Q: The target is a nuclear transport factor 2 family protein, with this sequence: MPDPAIEAIAAFHRWNDAFNSRDVETQIAHLHFPHLRLAENQFRVWETGDDFRAGEDNLTDRLNAEGWHHTDSLKVDVVQAGDDKVHLAIRQSRRRADGVEYKPFNTLWIFTKIDGRWGVQFRSSFLASSASRVRPQPLPEAPEASI

The starting design is a 75-residue minibinder: MSKLEQLADGPPDVDPTGKRVVAAFRKGPGTPVRYVALIDRSGDEPIVTVIDLETDEVREMTLAEADALIEEFKR

Computed backbone of the complex, before any changes:
């Protein structure tokens, strides 16, 4: 039986490579639902893969508008690991097509093993306040909230 | 430090005992990760578990075999 840490790290890389190719179905296959994300101190919950899929075109547009080409994982650290749950601390880096870093940020990922499958249950993101900001919006059919 | 650890994509993850190391491998920047390896030095001889992300195969091998696999992959 493979070590939970190596299985979770493998699942992270599969998800991240799918994110970079904008392969929504592979992303969903490596999530568990409900899936939770905490960023800029706002929670977002996806109850289903359909909920996740519904927002991904909008996210792709926002990423393209900021000049995103791909997200690198610069360091992946296992914080805690159990038989069916792994916490990863990850240093991530948004890059331009020429490889130039424009938005470094740290994240915490919680993977769970449910029905024999490792998937991401939770993501927490630290976004640098001095960087160009693309805020994830809950229920994106509404206009962005203004201050 | 093994050849495997030197060829890793980014710094390997080392557990608190210093005996278990996890590393990932890609051809180069911007390409998908092909292999994730756990180097376990807790016993008398190192044992390496390799997950091939292209085939989903899991293999146990010696450190020398893992070094050769990754050297060939990176060539």
């Amino acid at each position: 039986m493979p070590d939970p840490a190596i299985e979770a790290i493998a699942a992270f890389h599969r998800w991240n490579d799918a994110f970079n190719s904008r392969d929504v179905e592979t992303q969903i296959a490596h999530l568990h639902f409900p899936h939770l994300r905490l960023a800029e101190n706002q929670f977002r919950v996806w109850e289903t893969g359909d909920d996740f899929r519904a927002g991904e075109d909008n996210l792709t547009d926002r990423l393209n508008a900021e000049g995103w080409h791909h997200t690198d994982s610069l360091k992946v650290d296992v914080v805690q690991a159990g038989d069916d749950k792994v916490h990863l601390a990850i240093r991530q880096s948004r890059r331009r097509a020429d490889g130039v870093e424009y938005k470094p940020f740290n994240t915490l990922w919680i993977f769970t093993k449910i029905d024999g499958r490792w998937g991401v249950q939770f993501r927490s993101s630290f976004l640098a306040s001095s960087a160009s900001r693309v805020r994830p919006q809950p229920l994106p059919e509404a206009p962005e909230a203004s201050i | 430090m093994s050849k495997l650890e030197q060829l890793a994509d980014g710094p390997p993850d080392v557990d608190p005992t210093g005996k278990r190391v996890v590393a990932a491998f890609r051809k180069g920047p911007g390409t998908p990760v092909r292999y994730v390896a756990l180097i376990d030095r807790s016993g008398d001889e190192p044992i390496v578990t390799v997950i091939d992300l292209e085939t989903d195969e899991v293999r146990e091998m010696t450190l020398a075999e893992a070094d050769a696999l990754i050297e060939e992959f990176k060539r």

Where do they meet?

A: The target offers a helical face of Ile6, Ile9, Ala10, His13, Arg14 and Asp17, preceded by Pro2 and Asp3 in a loop. Beside it lie strand residues, including Leu74 through Val78. The binder lays its sheet and adjoining loops against the helix, and its loop around positions 11 and 13 reaches the strand. Nothing here is measured in a lab: the structures and the effect of each swap are all computed.

Q: With the starting design as the reference, how does Ile51→His, in the binder's third strand, alter the interaction?

A: It is predicted to weaken it greatly, so the reference stays. Both side chains rest against the target's Ile6 and Ala10, so the contacts alone don't explain the drop. A polar ring probably suits this nonpolar patch less well than isoleucine does.

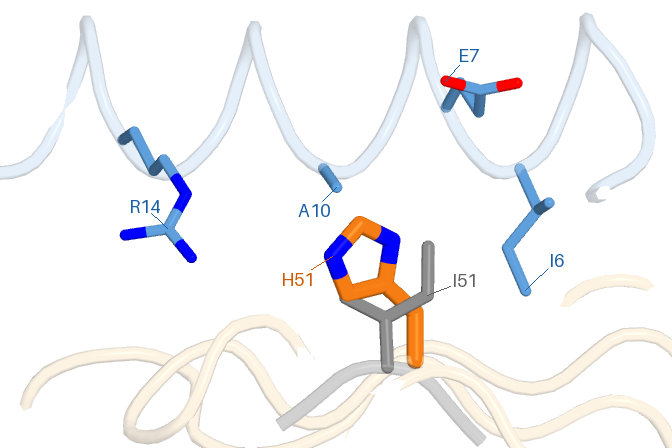
Ile51→His beside the target's Ile6, Glu7, Ala10 and Arg14, with the old side chain gray, the new one orange and target residues blue. Only one of the repeated predictions is pictured each time, with dashes for its possible hydrogen bonds; the discussion ignores those that don't recur across predictions.

Q: Where does Val33→Thr, in a binder loop, stand against the reference?

A: About level in the prediction, and valine stays. Threonine has a similar shape and keeps both the packing against the target's His13 and the backbone hydrogen bond to Asp17. It adds a hydrogen bond to His13, which may only repay the cost of taking its hydroxyl out of water.

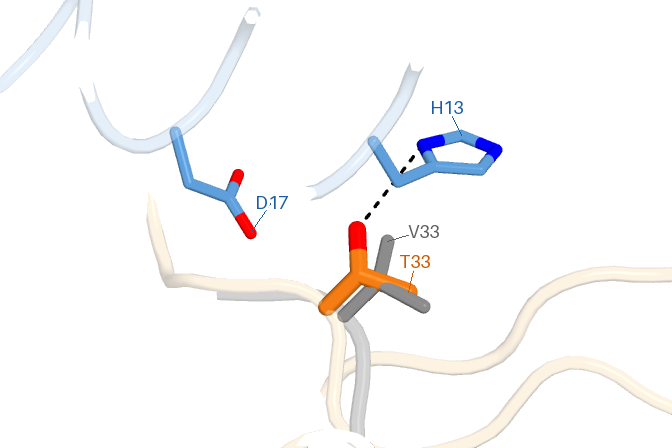
Val33→Thr with the target's His13 and Asp17.

Q: Does Pro11→Gln, in the loop by the target's strand, raise, lower or preserve binding?

A: It raises predicted binding, and this variant becomes the reference. Glutamine lies against the target's Lys75 as proline did, and gains a backbone-to-backbone hydrogen bond with Leu74. Proline has no backbone NH and restricts the chain's shape, so replacing it plausibly lets the loop pair with the strand.

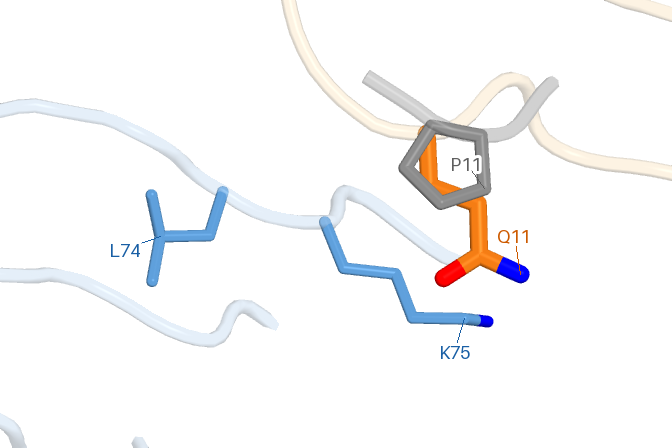
Pro11→Gln with the target's Leu74 and Lys75.

Q: What does Asp13→Tyr, in the same loop, do to the interaction?

A: The modelled interaction is enhanced, and tyrosine is carried forward. Aspartate hydrogen-bonded to the backbone of the target's Val78, but sat close to the like charge of Asp77. Tyrosine gives up that bond while still lying against both residues, and the binder's Leu38 loses touch with the target's Asp3. Relief from repulsion and a broad ring surface may together outweigh those losses.

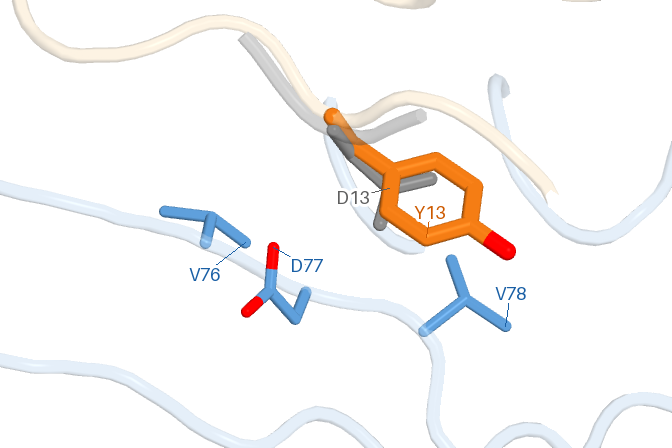
Asp13→Tyr with the target's Val76, Asp77 and Val78.

Q: How does Arg20→Lys, in the binder's first strand, compare with the reference?

A: It is predicted to come out ahead, so the reference now carries Gln11, Tyr13 and Lys20. Arginine and lysine each form a salt bridge with the target's Asp3, and the contacts don't reveal why lysine does better.

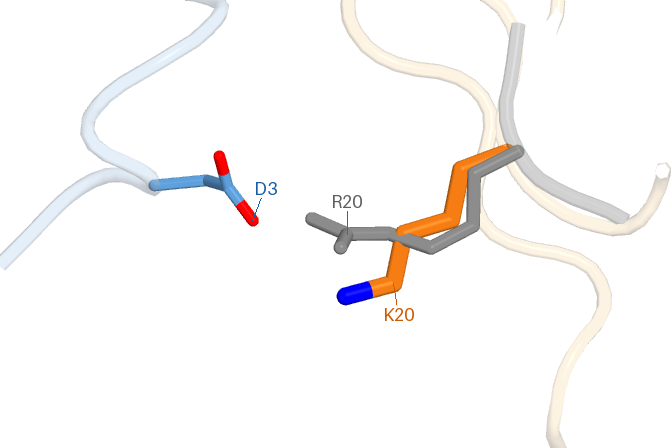
Arg20→Lys with the target's Asp3.

Q: Which way does Asp56→Arg, in the fourth strand, move binding?

A: Sharply down, by the prediction, and the swap is dropped. Aspartate formed a salt bridge with the target's Arg14. With arginine, the binder cannot be placed with any confidence, so its new contacts are unknown. The likely cause is that an attraction has become a repulsion between two positive charges.

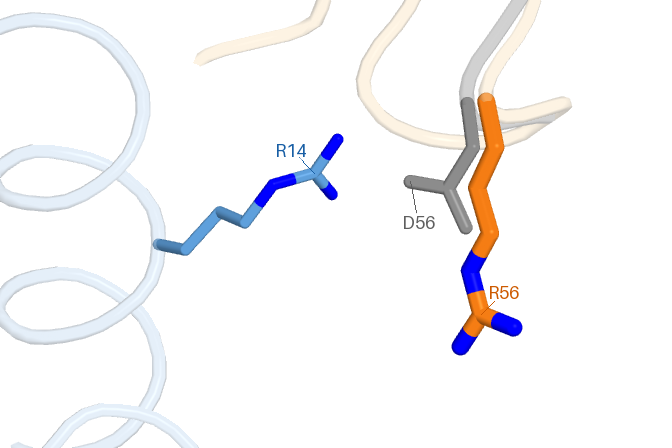
Asp56→Arg laid onto the earlier design's pose, with the target's Arg14.

Q: How does Lys20→Tyr change the interaction?

A: The computed interaction is much diminished, so lysine remains. The salt bridge to the target's Asp3 disappears, and tyrosine finds no lasting partner. Since both arginine and lysine make that bridge, positive charge seems to be what this position supplies.

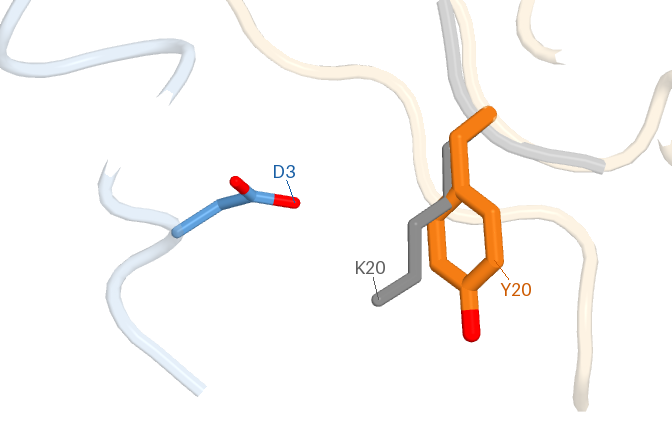
Lys20→Tyr with the target's Asp3.

Q: Where does Arg26→Lys, in a binder loop, fall relative to the reference?

A: Roughly even in the prediction, and arginine is kept. In the current reference, Arg26 forms a salt bridge with the target's Asp17, whereas lysine pairs with Asp72. One ion pair apparently stands in for the other.

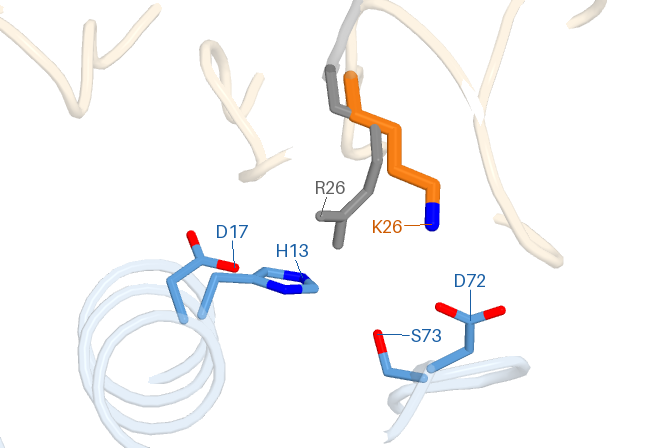
Arg26→Lys with the target's His13, Asp17, Asp72 and Ser73.

Q: Is binding raised, lowered or preserved by Gln11→Leu?

A: Predicted binding is about preserved, and glutamine stays. Leucine keeps the backbone bond with the target's Leu74 and the contact with Lys75, while the binder's neighboring Pro12 gains a backbone hydrogen bond to Lys75. This suggests that glutamine's earlier gain did not depend on its side-chain amide.

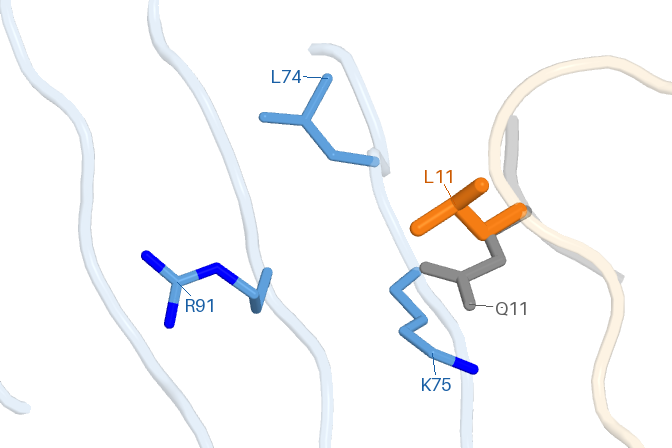
Gln11→Leu with the target's Leu74, Lys75 and Arg91.

Q: What effect does Asp56→Asn have on the interaction?

A: It is predicted to diminish it, so aspartate stays. Asparagine is nearly the same size and still reaches the target's Arg14, but through a hydrogen bond in place of the salt bridge. The series points to charge: negative does best here, neutral worse and positive far worse.

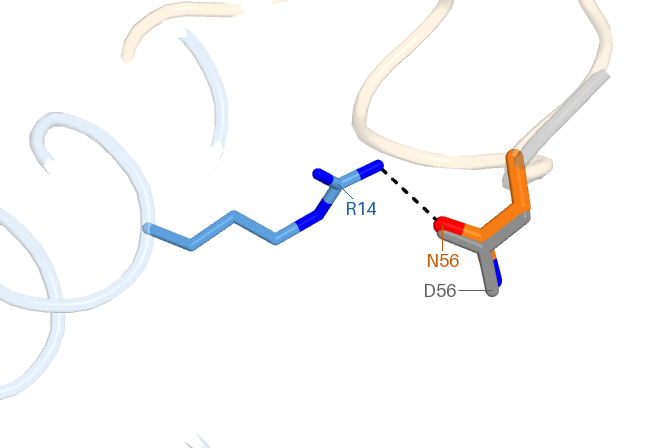
Asp56→Asn with the target's Arg14.

Q: How does Arg26→Ile stand against the reference?

A: Far behind in the prediction, and it is not kept. The salt bridge with the target's Asp17 goes, isoleucine makes no consistent contact, and the binder shifts position. Its Phe25, Val36 and Leu53 pick up contacts with the target's His13, Ile9 and Ala10, respectively. However, the binder's Gln11 lets go of Leu74 and Lys75, and its Tyr13 leaves Asp77. A long, positive side chain at 26 may help hold the whole arrangement in place.

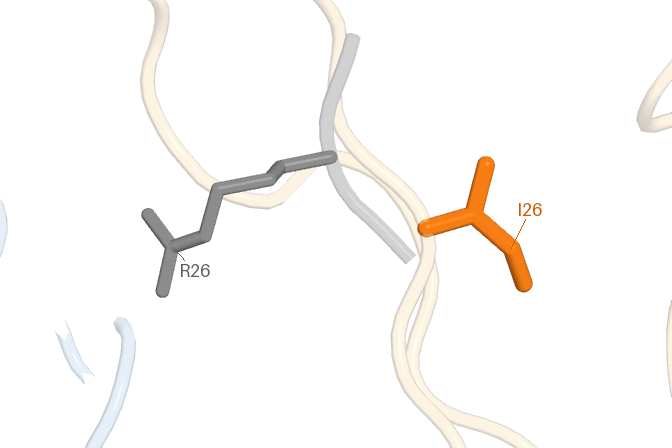
Arg26→Ile with the old binder laid onto the new pose and no target residue close enough to be drawn.

Q: Does Leu53→Lys, in the loop after the third strand, raise or lower binding, or leave it alone?

A: It lowers predicted binding, so leucine remains. Leucine lay against the target's Arg14 and made a backbone hydrogen bond to it. Lysine loses that bond, though it touches His13 and Arg14 and forms a salt bridge with Asp17, and the binder's Ile51 gains contact with Ala10. Placing a positive charge beside Arg14 may cost more than the new bridge returns.

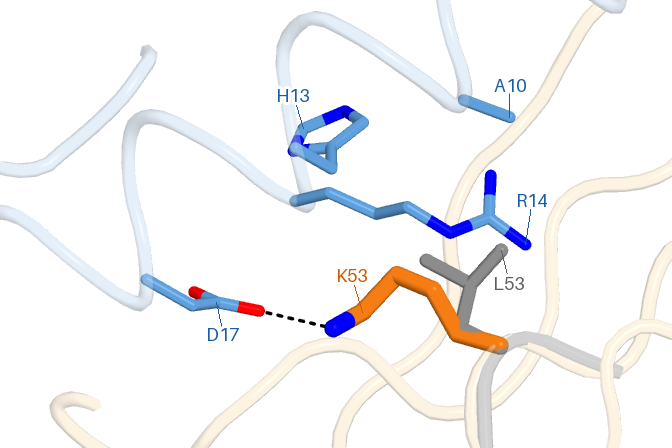
Leu53→Lys with the target's Ala10, His13, Arg14 and Asp17.

Q: How is the interaction altered by Ile51→Phe?

A: It is weakened in the model, and isoleucine stays. In this reference Ile51 touches the target's Ile6. Phenylalanine meets Ala10 instead, and the binder's Lys20 loses its salt bridge with Asp3. With histidine also faring poorly, the position seems to prefer a branched aliphatic shape to a ring, even a nonpolar one.

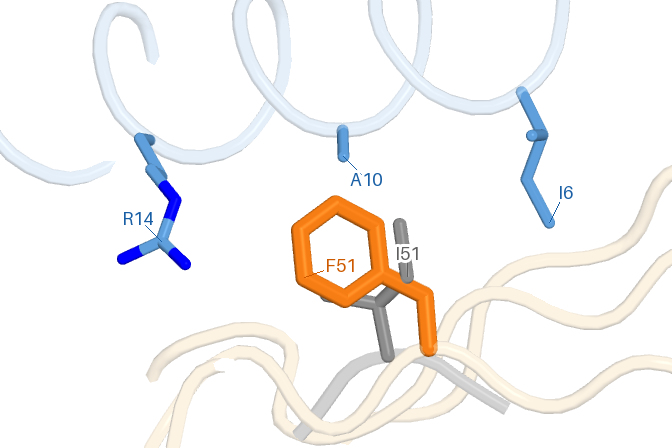
Ile51→Phe with the target's Ile6, Ala10 and Arg14.

Q: Is Leu53→Phe ahead of the reference, behind it or level?

A: It is predicted to be about level, and leucine is retained. The ring spreads across the target's Ala10, His13 and Arg14, but the backbone bond to Arg14 goes. The binder's Pro32 also loses contact with the target's Asp17, and its Val58 with Pro2, so gains and losses may cancel. Lysine lost the same backbone bond and did worse, which suggests that nonpolar character matters more here than that bond.

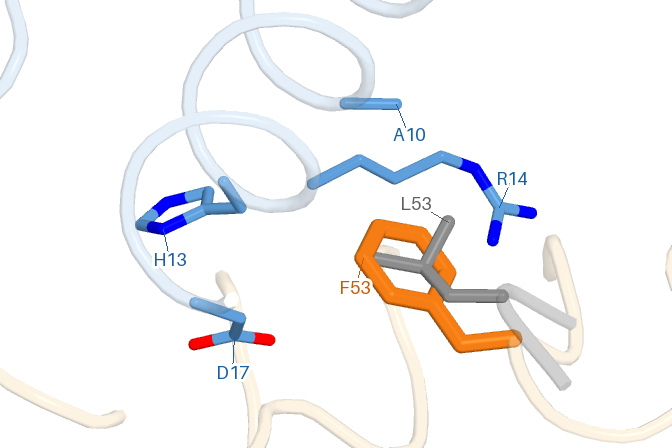
Leu53→Phe with the target's Ala10, His13, Arg14 and Asp17.

Q: Does binding rise, fall or hold with Tyr13→Leu?

A: Predicted binding falls steeply, and tyrosine stays. Tyrosine lay against the target's Asp77 and Val78, while the leucine variant has no reliable placement from which to read contacts. Leucine is uncharged too, so removing aspartate's charge is evidently not enough. Tyrosine's ring, reach or hydroxyl probably contributes, though these steps don't separate them.

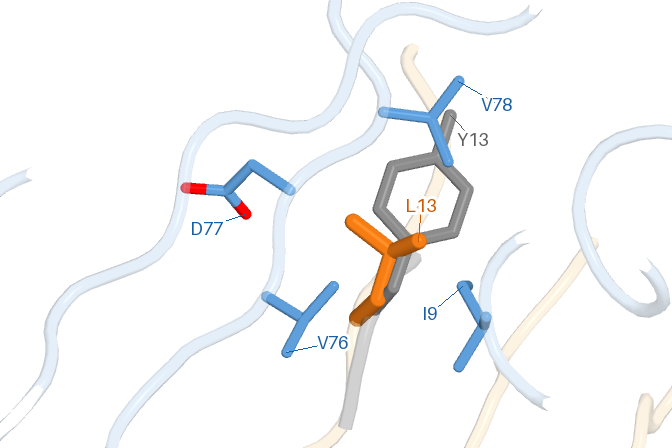
Tyr13→Leu with the target's Ile9, Val76, Asp77 and Val78.

Q: What happens to the interaction with Val36→Ala, in the binder's second strand?

A: The computed interaction is essentially unaltered, and valine is kept. Valine touches the target's Ile6 and Ala10, while the smaller alanine reaches only Ile6. The contact with Ala10 appears to contribute little.

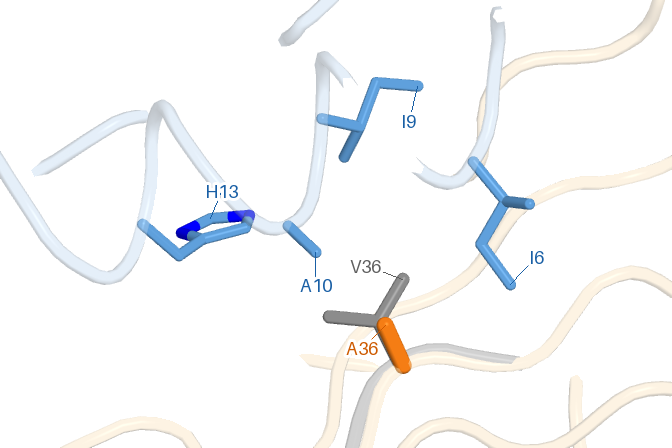
Val36→Ala with the target's Ile6, Ile9, Ala10 and His13.

Q: Where does Gln11→Trp land relative to the reference?

A: Well behind, by a large predicted margin, so glutamine remains. Tryptophan keeps the backbone bond with the target's Leu74 and the contact with Lys75. The only loss is between the binder's Val58 and the target's Pro2, which also occurred harmlessly with Leu53→Phe. The contacts therefore don't explain the drop, though tryptophan may be too bulky for a spot that accepts glutamine and leucine.

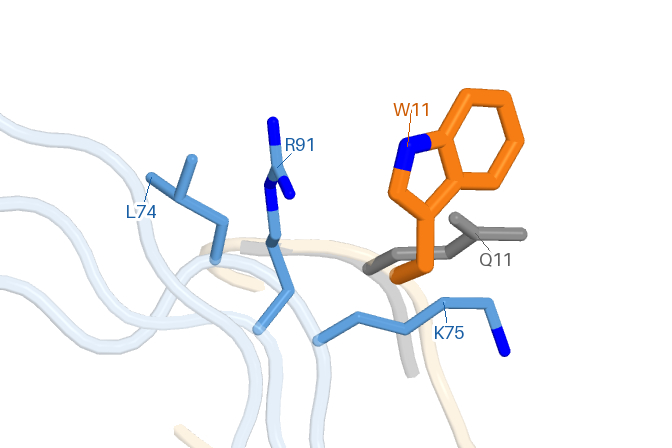
Gln11→Trp with the target's Leu74, Lys75 and Arg91.

Q: Does Val22→Leu, in the first strand, raise, lower or preserve binding?

A: It roughly preserves predicted binding, and valine stays. Either side chain rests against the target's Ile6 and Ile9. The binder's Tyr13 gains a hydrogen bond to the backbone of the target's Val78, and its Val36 gains contact with Ile9, without a clear benefit. The patch seems to accept both aliphatic side chains.

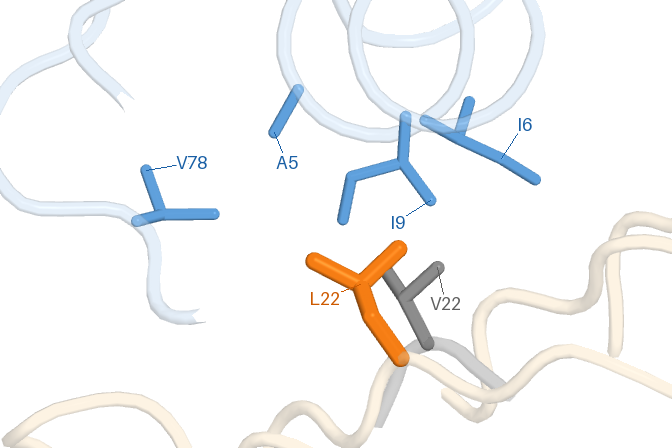
Val22→Leu with the target's Ala5, Ile6, Ile9 and Val78.

Q: Which design is best overall?

A: The one carrying Pro11→Gln + Asp13→Tyr + Arg20→Lys. It is predicted to bind far better than the starting design, and its interface is modelled with confidence.

Its sequence is: MSKLEQLADGQPYVDPTGKKVVAAFRKGPGTPVRYVALIDRSGDEPIVTVIDLETDEVREMTLAEADALIEEFKR

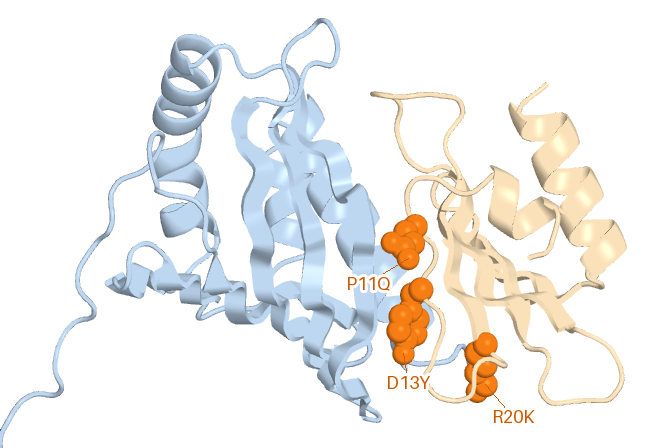
The whole final complex, with the target pale blue, the binder pale orange and the side chains that differ from the start as orange spheres.

Q: What does this target want from a binder?

A: The predictions favor three salt bridges around a nonpolar center. Binder position 20 needs a positive charge for the target's Asp3, preferably lysine. Position 26 takes arginine for Asp17 or lysine for Asp72, and position 56 favors aspartate opposite Arg14.

Along the target's strand, they favor glutamine or leucine at binder position 11, with the backbone bonded to Leu74, and tyrosine at 13 against Asp77 and Val78. On the helix, they favor isoleucine at 51 against Ile6, and leucine or phenylalanine at 53 against Arg14. There is some latitude elsewhere, with valine or leucine at 22, valine or threonine at 33, and valine or alanine at 36.

They argue against neutralizing any of the three charged positions, and against positive charge at 53 or 56. Rings at 51, proline or tryptophan at 11, and aspartate or leucine at 13 are also disfavored. An added hydrogen bond or salt bridge does not by itself promise better predicted binding.